Client: The target is a histidine kinase from Pseudomonadota, possibly just one domain of it, and the binder is a nanobody.

Target sequence: MYVGDILRTNRAPAVTIGSSETVSIAANLMYASNVGALVVRNGSRSVDAAVIGMFSERDVVAVIAERGTGGLAAKVAQFISPRPLLSCNSQDALTDVERLMARHDIRHIPVIDNGRLVGVVSMRDIGFALEEAACAA

Starting nanobody: QLQLVESGGGLVQAGGSMRLSCAASGFTFIYWTGWHRQAPGKQRELVAKIEDGRTTYDDSVKGRFTISRDNTKNTVYLQMNSLKVEDTAVYYCAALVEEDYVLDLYWGQGTQVTVSS

A model of the two together, with the target as the first chain:
Amino acid sequence: MYVGDILRTNRAPAVTIGSSETVSIAANLMYASNVGALVVRNGSRSVDAAVIGMFSERDVVAVIAERGTGGLAAKVAQFISPRPLLSCNSQDALTDVERLMARHDIRHIPVIDNGRLVGVVSMRDIGFALEEAACAA
Amino acid sequence: QLQLVESGGGLVQAGGSMRLSCAASGFTFIYWTGWHRQAPGKQRELVAKIEDGRTTYDDSVKGRFTISRDNTKNTVYLQMNSLKVEDTAVYYCAALVEEDYVLDLYWGQGTQVTVSS
């Protein structure tokens, strides 16, 4: 079972934000769009900008815990890991992606095909899909 | 190329009314659109959003502001009534635009609204 199978059955769109936007804007966008995580693109806004990370509700909680409400004015860029982006593609096996996400303690991963963002999958999405496939067997 | 062009801002006296317009061009699908504002020294905050006919308002503007959308003109409006000095801000049009299941947020350049006492 592949990442692409989740994208075909779960049509939830990937919501993006520029890394120069504030944490406050990120939180507002997650709420307004009913998503738990945003895909972060380099810069303030550009559809062609490279994906450089993820920013989640968990990250908002961490910002507030570390800096208080003053952290809401900080740029998302300040909270993006300097490490290489963790991503997957539509042809990756779900079990391999689940293992990668568990090893790095991440709950959302961007799906990138041929350098293009095509979606986001969550650990919950993967777990549900793997459990459903096991029951159908 | 997506462009969001705001118009209608300016100076108005407290208690007055003003209508903002935001024209969107260059796209086939806008998931939602809305207005945010940023007062001096404050963070940008959501004022009103419209998605598939459903509207959402910040509590500070409920009953005074009305968002509407004309799909034939790809234009969103913010009618602002009973304006207060604390409504003074730069107002930004925002649109969440979908292409191939990816939603990107776009901003206009902003329009100044100044409410004098």

Where do they meet?

Consultant: The site spans a target strand, A14 to T16, a helical face from S24 to S33, and nearby residues including R41, R45, V47 and L117. The nanobody's CDR3 loop pairs with the strand, while its framework rests against the helix. Numbering is sequential along each chain, not an antibody scheme. Every structure and outcome here comes from computation rather than experiment.

Client: The first step combines V102L, L103A and D104E in CDR3. V102 touches target L117 and V118, L103 lies against target P13 and V15, and D104 contacts target T16, R41 and V47. What happens?

Consultant: The predicted effect is neutral, so the start remains the running best. A103 keeps the strand pairing, and binder Y31 and W32 gain contacts, but L102 loses target V118 and E104 loses the salt bridge to target R41. Gains and losses may cancel.

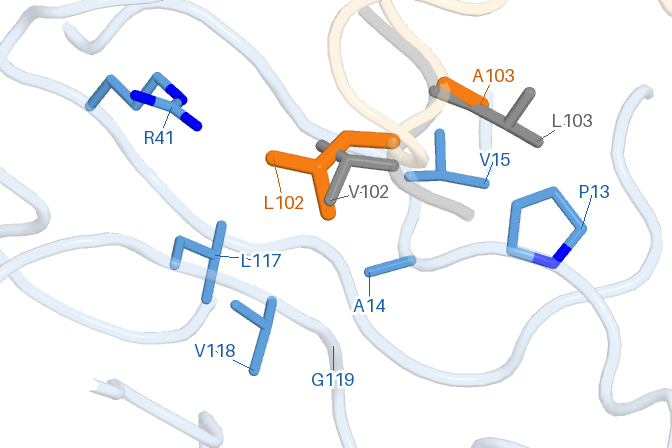
L103A and V102L near target P13, V15, L117 and V118, with old side chains gray, new ones orange and target residues blue. Dashes in these pictures mark polar contacts in a single prediction; a bond that most other predictions lack is treated as absent in the text.

Client: What about D104E alone? The aspartate hydrogen-bonds to target T16 and pairs its charge with target R41.

Consultant: That is expected to hurt. The glutamate cannot be placed reliably, so its contacts are unknown. It keeps the charge, but its extra carbon may misalign the carboxylate in this version of the loop.

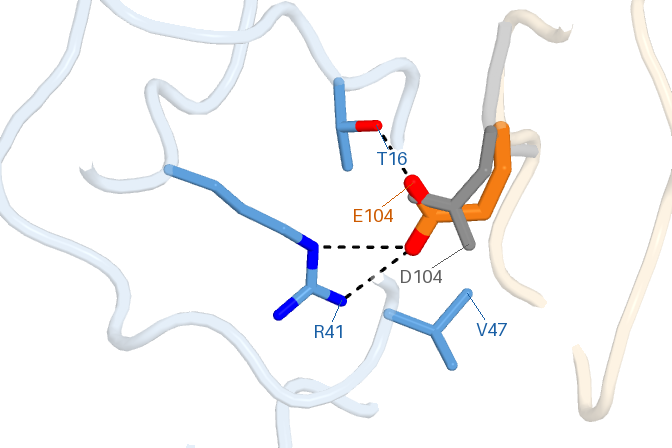
D104E beside target T16, R41 and V47.

Client: Y106Q replaces a CDR3 tyrosine that rests on target R45 and V47. How does it fare?

Consultant: The predicted effect is negative, and the glutamine's position is uncertain. A plausible reason is that a broad ring covers the arginine's stalk and the valine better than a flexible amide can.

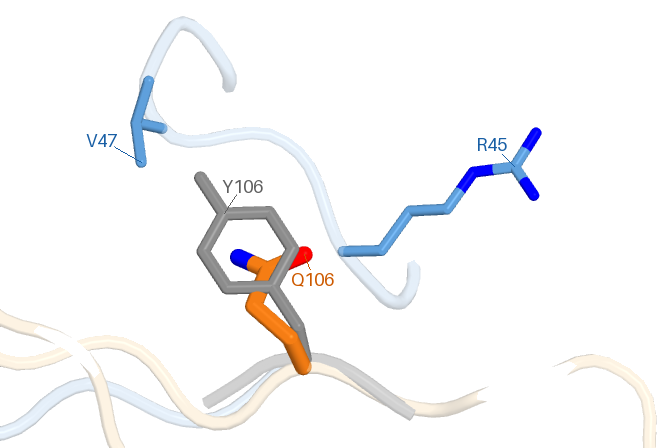
Y106Q beside target R45 and V47.

Client: And Y101R? This CDR3 tyrosine touches target R11, and its backbone hydrogen-bonds to that of target A14.

Consultant: Predicted binding is about the same, and the change is not kept. R101 retains the backbone bond and adds a hydrogen bond to the backbone of target L7, while binder V102 loses target V118. The main chain may matter most here.

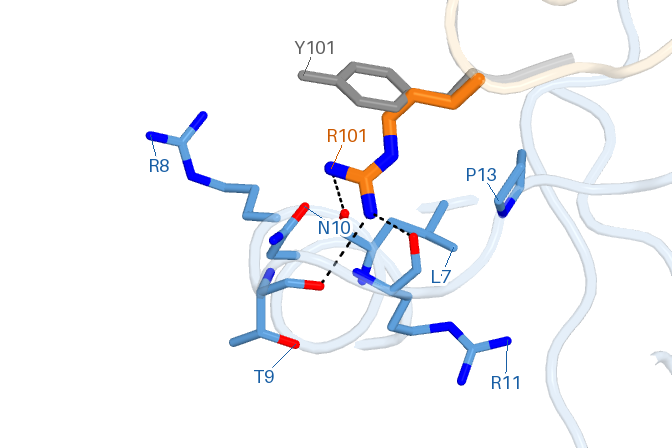
Y101R near target L7, R11 and P13.

Client: Next is L103I. Besides touching target P13 and V15, the leucine pairs its backbone with target A14 and T16.

Consultant: This change is expected to hurt, and no dependable arrangement emerges for the isoleucine. It branches right beside the backbone, which might crowd the paired strands.

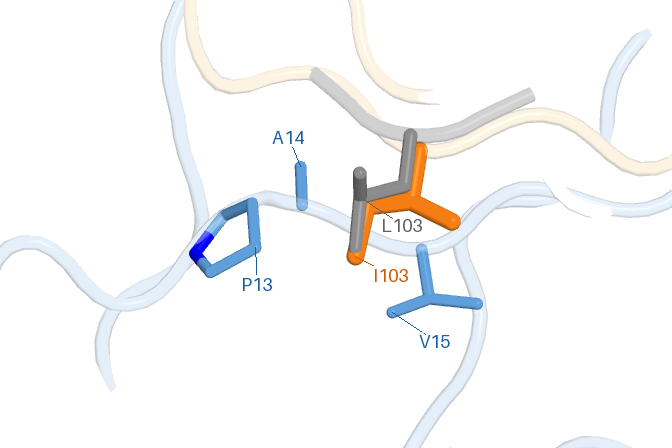
L103I beside target P13, A14 and V15.

Client: What does L103A do alone, replacing that same leucine over target P13 and V15?

Consultant: The predicted effect is positive, making this the running best. Alanine preserves those contacts and the backbone bonds. In CDR1, binder Y31 now reaches target P13, and binder W32 touches target A32 and hydrogen-bonds to target S33, although binder V102 loses target V118. The smaller side chain probably lets CDR1 settle closer.

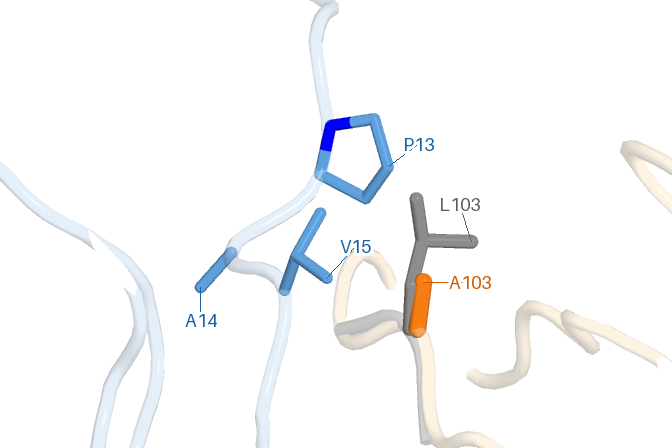
L103A beside target P13, A14 and V15.

Client: From there, A103H puts a ring where the alanine meets target P13 and V15. What follows?

Consultant: A large loss in predicted binding, so alanine stays. The histidine has no reliable placement, but a bulky, polar ring would plausibly fit poorly where alanine already outperforms leucine.

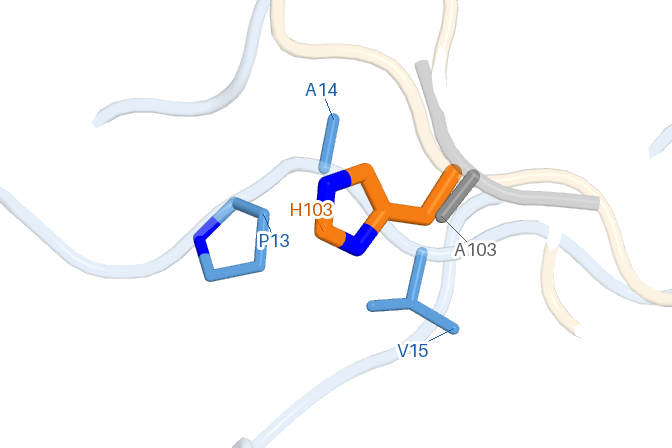
A103H beside target P13, A14 and V15.

Client: How does D104E go with A103 in place? The aspartate still bonds to target T16 and R41.

Consultant: This time it is expected to make little difference, and D104 stays. The glutamate trades those partners for hydrogen bonds to the backbone of target R45 and S46, which may compensate. Binder L46 also meets target Y31. The cost of a change can evidently depend on its neighbors.

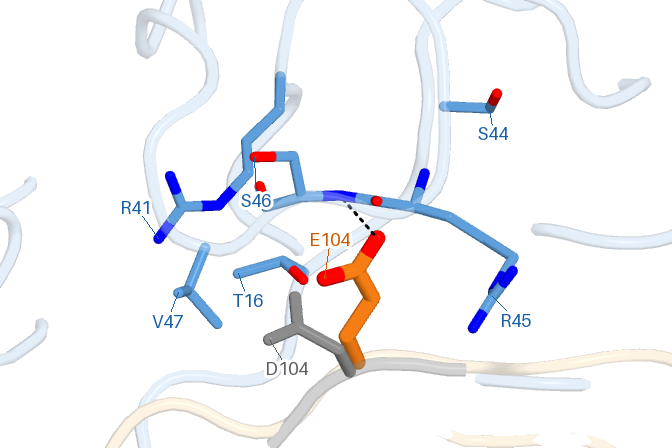
D104E near target T16, R41, R45 and S46.

Client: Y101F removes a hydroxyl from a residue whose only steady contact is now its backbone bond to target A14. Does that matter?

Consultant: Hardly, by the predictions, so the tyrosine remains. Phenylalanine makes the same bond, again suggesting that this side chain has some freedom.

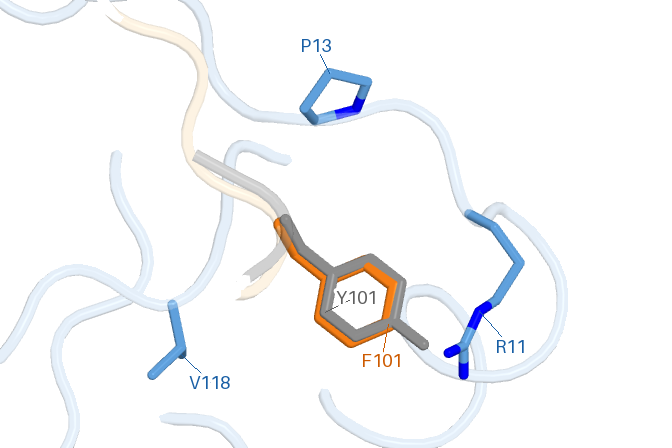
Y101F near target R11, P13 and V118.

Client: E99R reverses a charge in CDR3, where the glutamate has no lasting contact with the target. What is the result?

Consultant: The predicted effect is neutral, and the running best stands. The arginine only grazes target V47, probably too peripheral a contact to count.

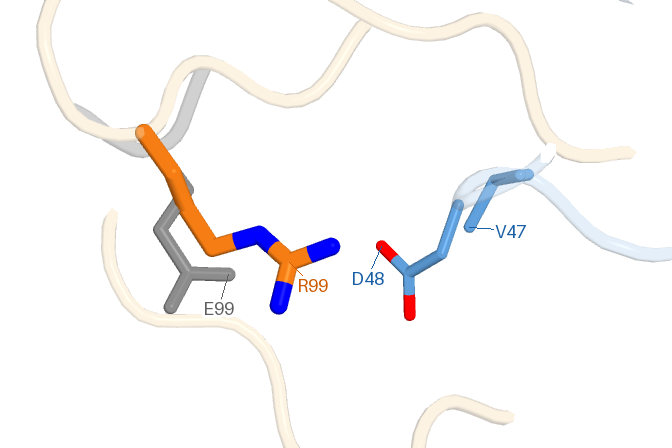
E99R near target V47 and D48.

Client: Now Y101P, V102M and D104E come together. Y101 pairs with target A14, V102 touches target L117, and D104 bonds to target T16 and R41.

Consultant: The combination is expected to hurt. P101 touches target V118 but loses the backbone bond, M102 spreads across target T16, R41, V47 and L117, and E104 merely leans on target R45. Binder E98 and A103 lose target P13 and V15, respectively. Proline lacks a backbone NH and could disrupt strand pairing, though this step does not isolate it.

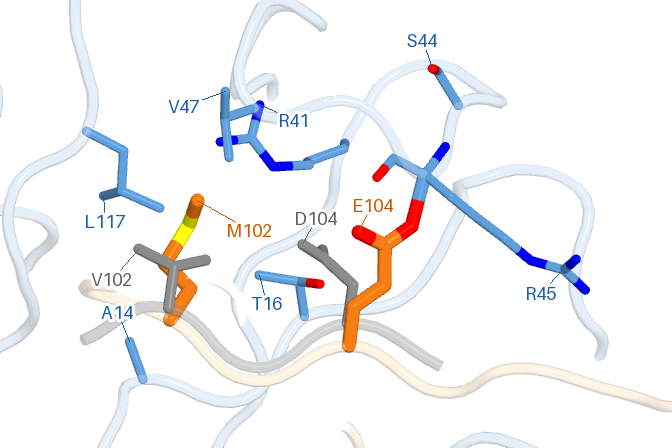
V102M and D104E near target T16, R41, R45, V47 and L117.

Client: What about V102E, putting an acid where valine touches target L117?

Consultant: Its predicted effect is negative. E102 contacts target T16 and L117 and forms a salt bridge with target R41, but binder D104 loses its own bridge to that arginine, and binder E98 loses target P13. The two nearby acids may compete for one partner, and new contacts with target R45 apparently do not make up for it.

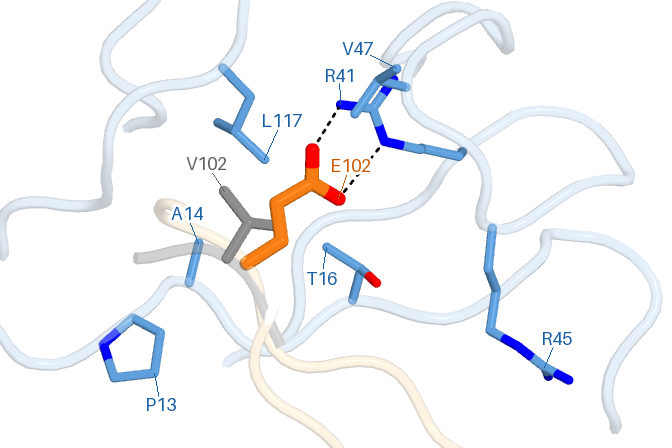
V102E near target T16, R41, R45 and L117.

Client: Another step joins Y31L in CDR1 with E98Q and V102M in CDR3. Binder Y31 and E98 both touch target P13, and V102 touches target L117.

Consultant: Together they are expected to help, and all three enter the running best. M102 spans target T16, V47 and L117, Q98 stays on target P13, and L31 only brushes it. Binder Y101 gains target V118. Methionine's long, uncharged chain may suit this largely nonpolar patch, but the credit cannot be divided among the changes.

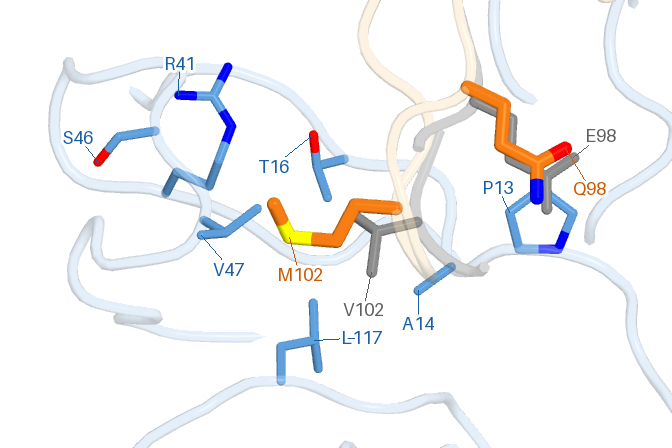
V102M and E98Q near target P13, T16, V47 and L117.

Client: And D104E on this design, where the aspartate again holds target T16 and R41?

Consultant: Predicted binding is essentially level, so aspartate is retained. Glutamate keeps the salt bridge to target R41 and exchanges the hydrogen bond to target T16 for contact with target R45, seemingly an even trade.

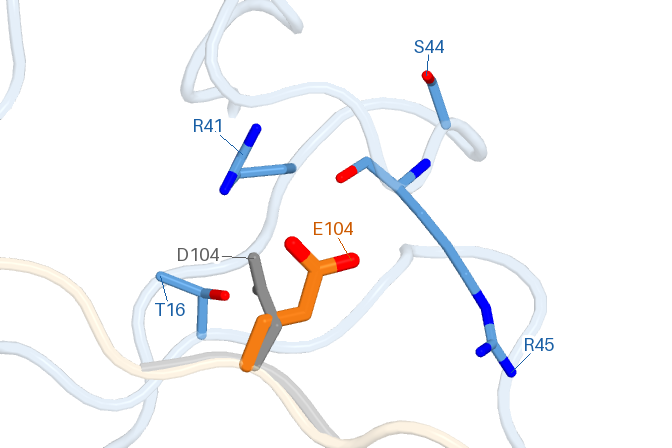
D104E near target T16, R41, S44 and R45.

Client: L105Y alters a CDR3 leucine that touches target L29 and hydrogen-bonds through its backbone to target R45. How does that go?

Consultant: The predicted effect is negative. Tyrosine keeps both contacts, but binder W32 loses target L29 and its hydrogen bond to target S33. The larger ring may push CDR1 away from the helix.

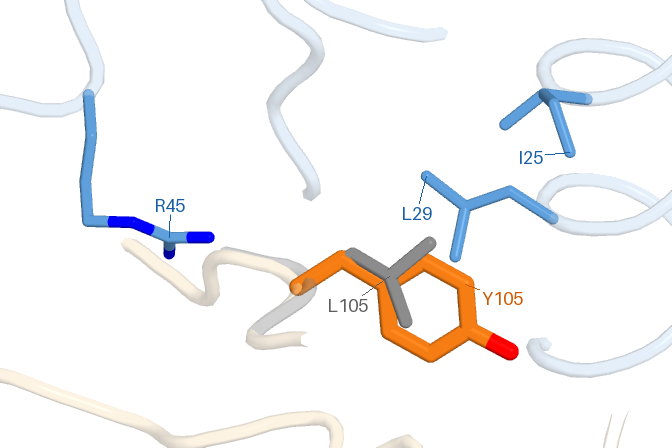
L105Y beside target I25, L29 and R45.

Client: What of L96F, at the base of CDR3, where leucine rests against target V15?

Consultant: It is expected to hurt badly. Phenylalanine reaches target V15, L29 and S33, yet binder W32 loses its hold on the latter two, and binder K49 no longer rests against target A32. The ring seems to win its contacts by displacing its neighbors.

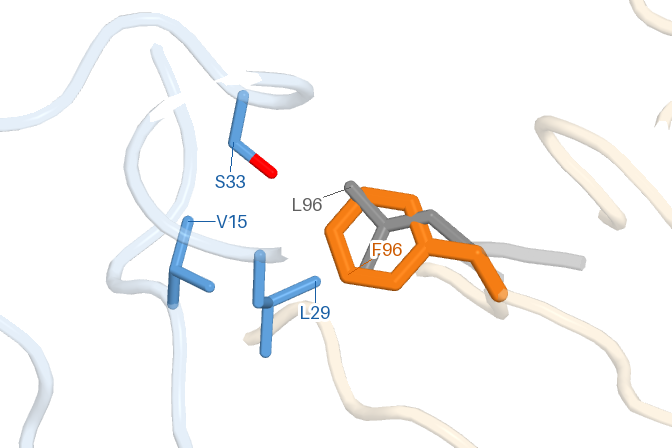
L96F beside target V15, L29 and S33.

Client: And L105A, replacing the leucine that touches target L29 and bonds through its backbone to target R45?

Consultant: That is expected to help, and it becomes the running best. Alanine keeps both contacts, framework H36 gains a hydrogen bond to target N28, and binder D104 meets target R45. Binder W32 and Q43 give up target L29 and A73, respectively. Since tyrosine does worse than leucine and alanine better, less bulk probably allows a closer fit to the helix.

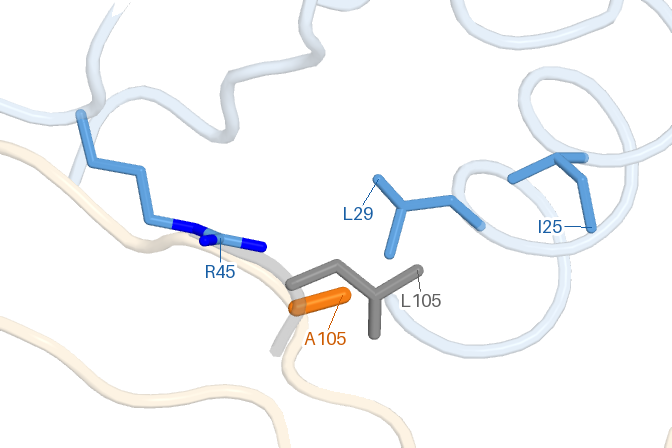
L105A beside target I25, L29 and R45.

Client: Which design is best overall?

Consultant: The one carrying Y31L, E98Q, V102M, L103A and L105A. Its predicted binding is far better than the start's, and its interface is modelled with confidence.

Its sequence: QLQLVESGGGLVQAGGSMRLSCAASGFTFILWTGWHRQAPGKQRELVAKIEDGRTTYDDSVKGRFTISRDNTKNTVYLQMNSLKVEDTAVYYCAALVQEDYMADAYWGQGTQVTVSS

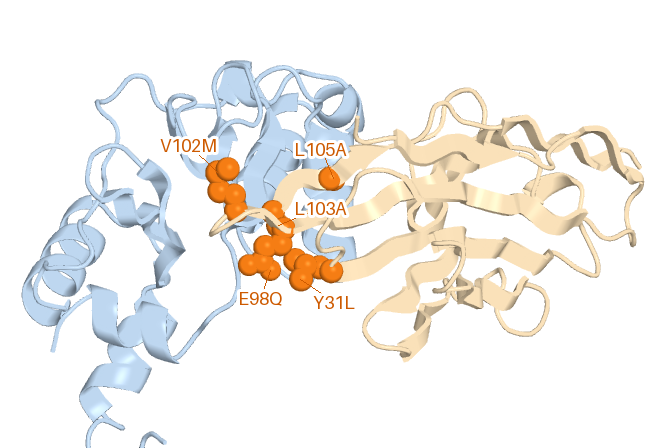
The whole final complex, with the target pale blue, the binder pale orange and side chains that differ from the start as orange spheres.

Client: So what does this target want from a binder?

Consultant: The predictions favor a CDR3 whose backbone, at positions 101 and 103, pairs with target A14 and T16, with alanine at 103 and 105. Those small residues appear to leave room for binder W32 and H36 to hydrogen-bond to the target helix, alongside contacts from binder Q43, R44, L46 and K49.

They also favor leucine at binder 96, tyrosine over glutamine at 106, and a nonpolar side chain at 102, where methionine is supported only together with L31 and Q98. At 104, glutamate alone never improves on aspartate, although the best design shows that aspartate against target R45 without a clear salt bridge to target R41. Position 101 tolerates arginine or phenylalanine.

The predictions argue against extra bulk at 96, 103 or 105, isoleucine at 103, an acid at 102 and, less certainly, proline at 101. A side chain that gains contacts for itself can still weaken predicted binding if its neighbors lose theirs.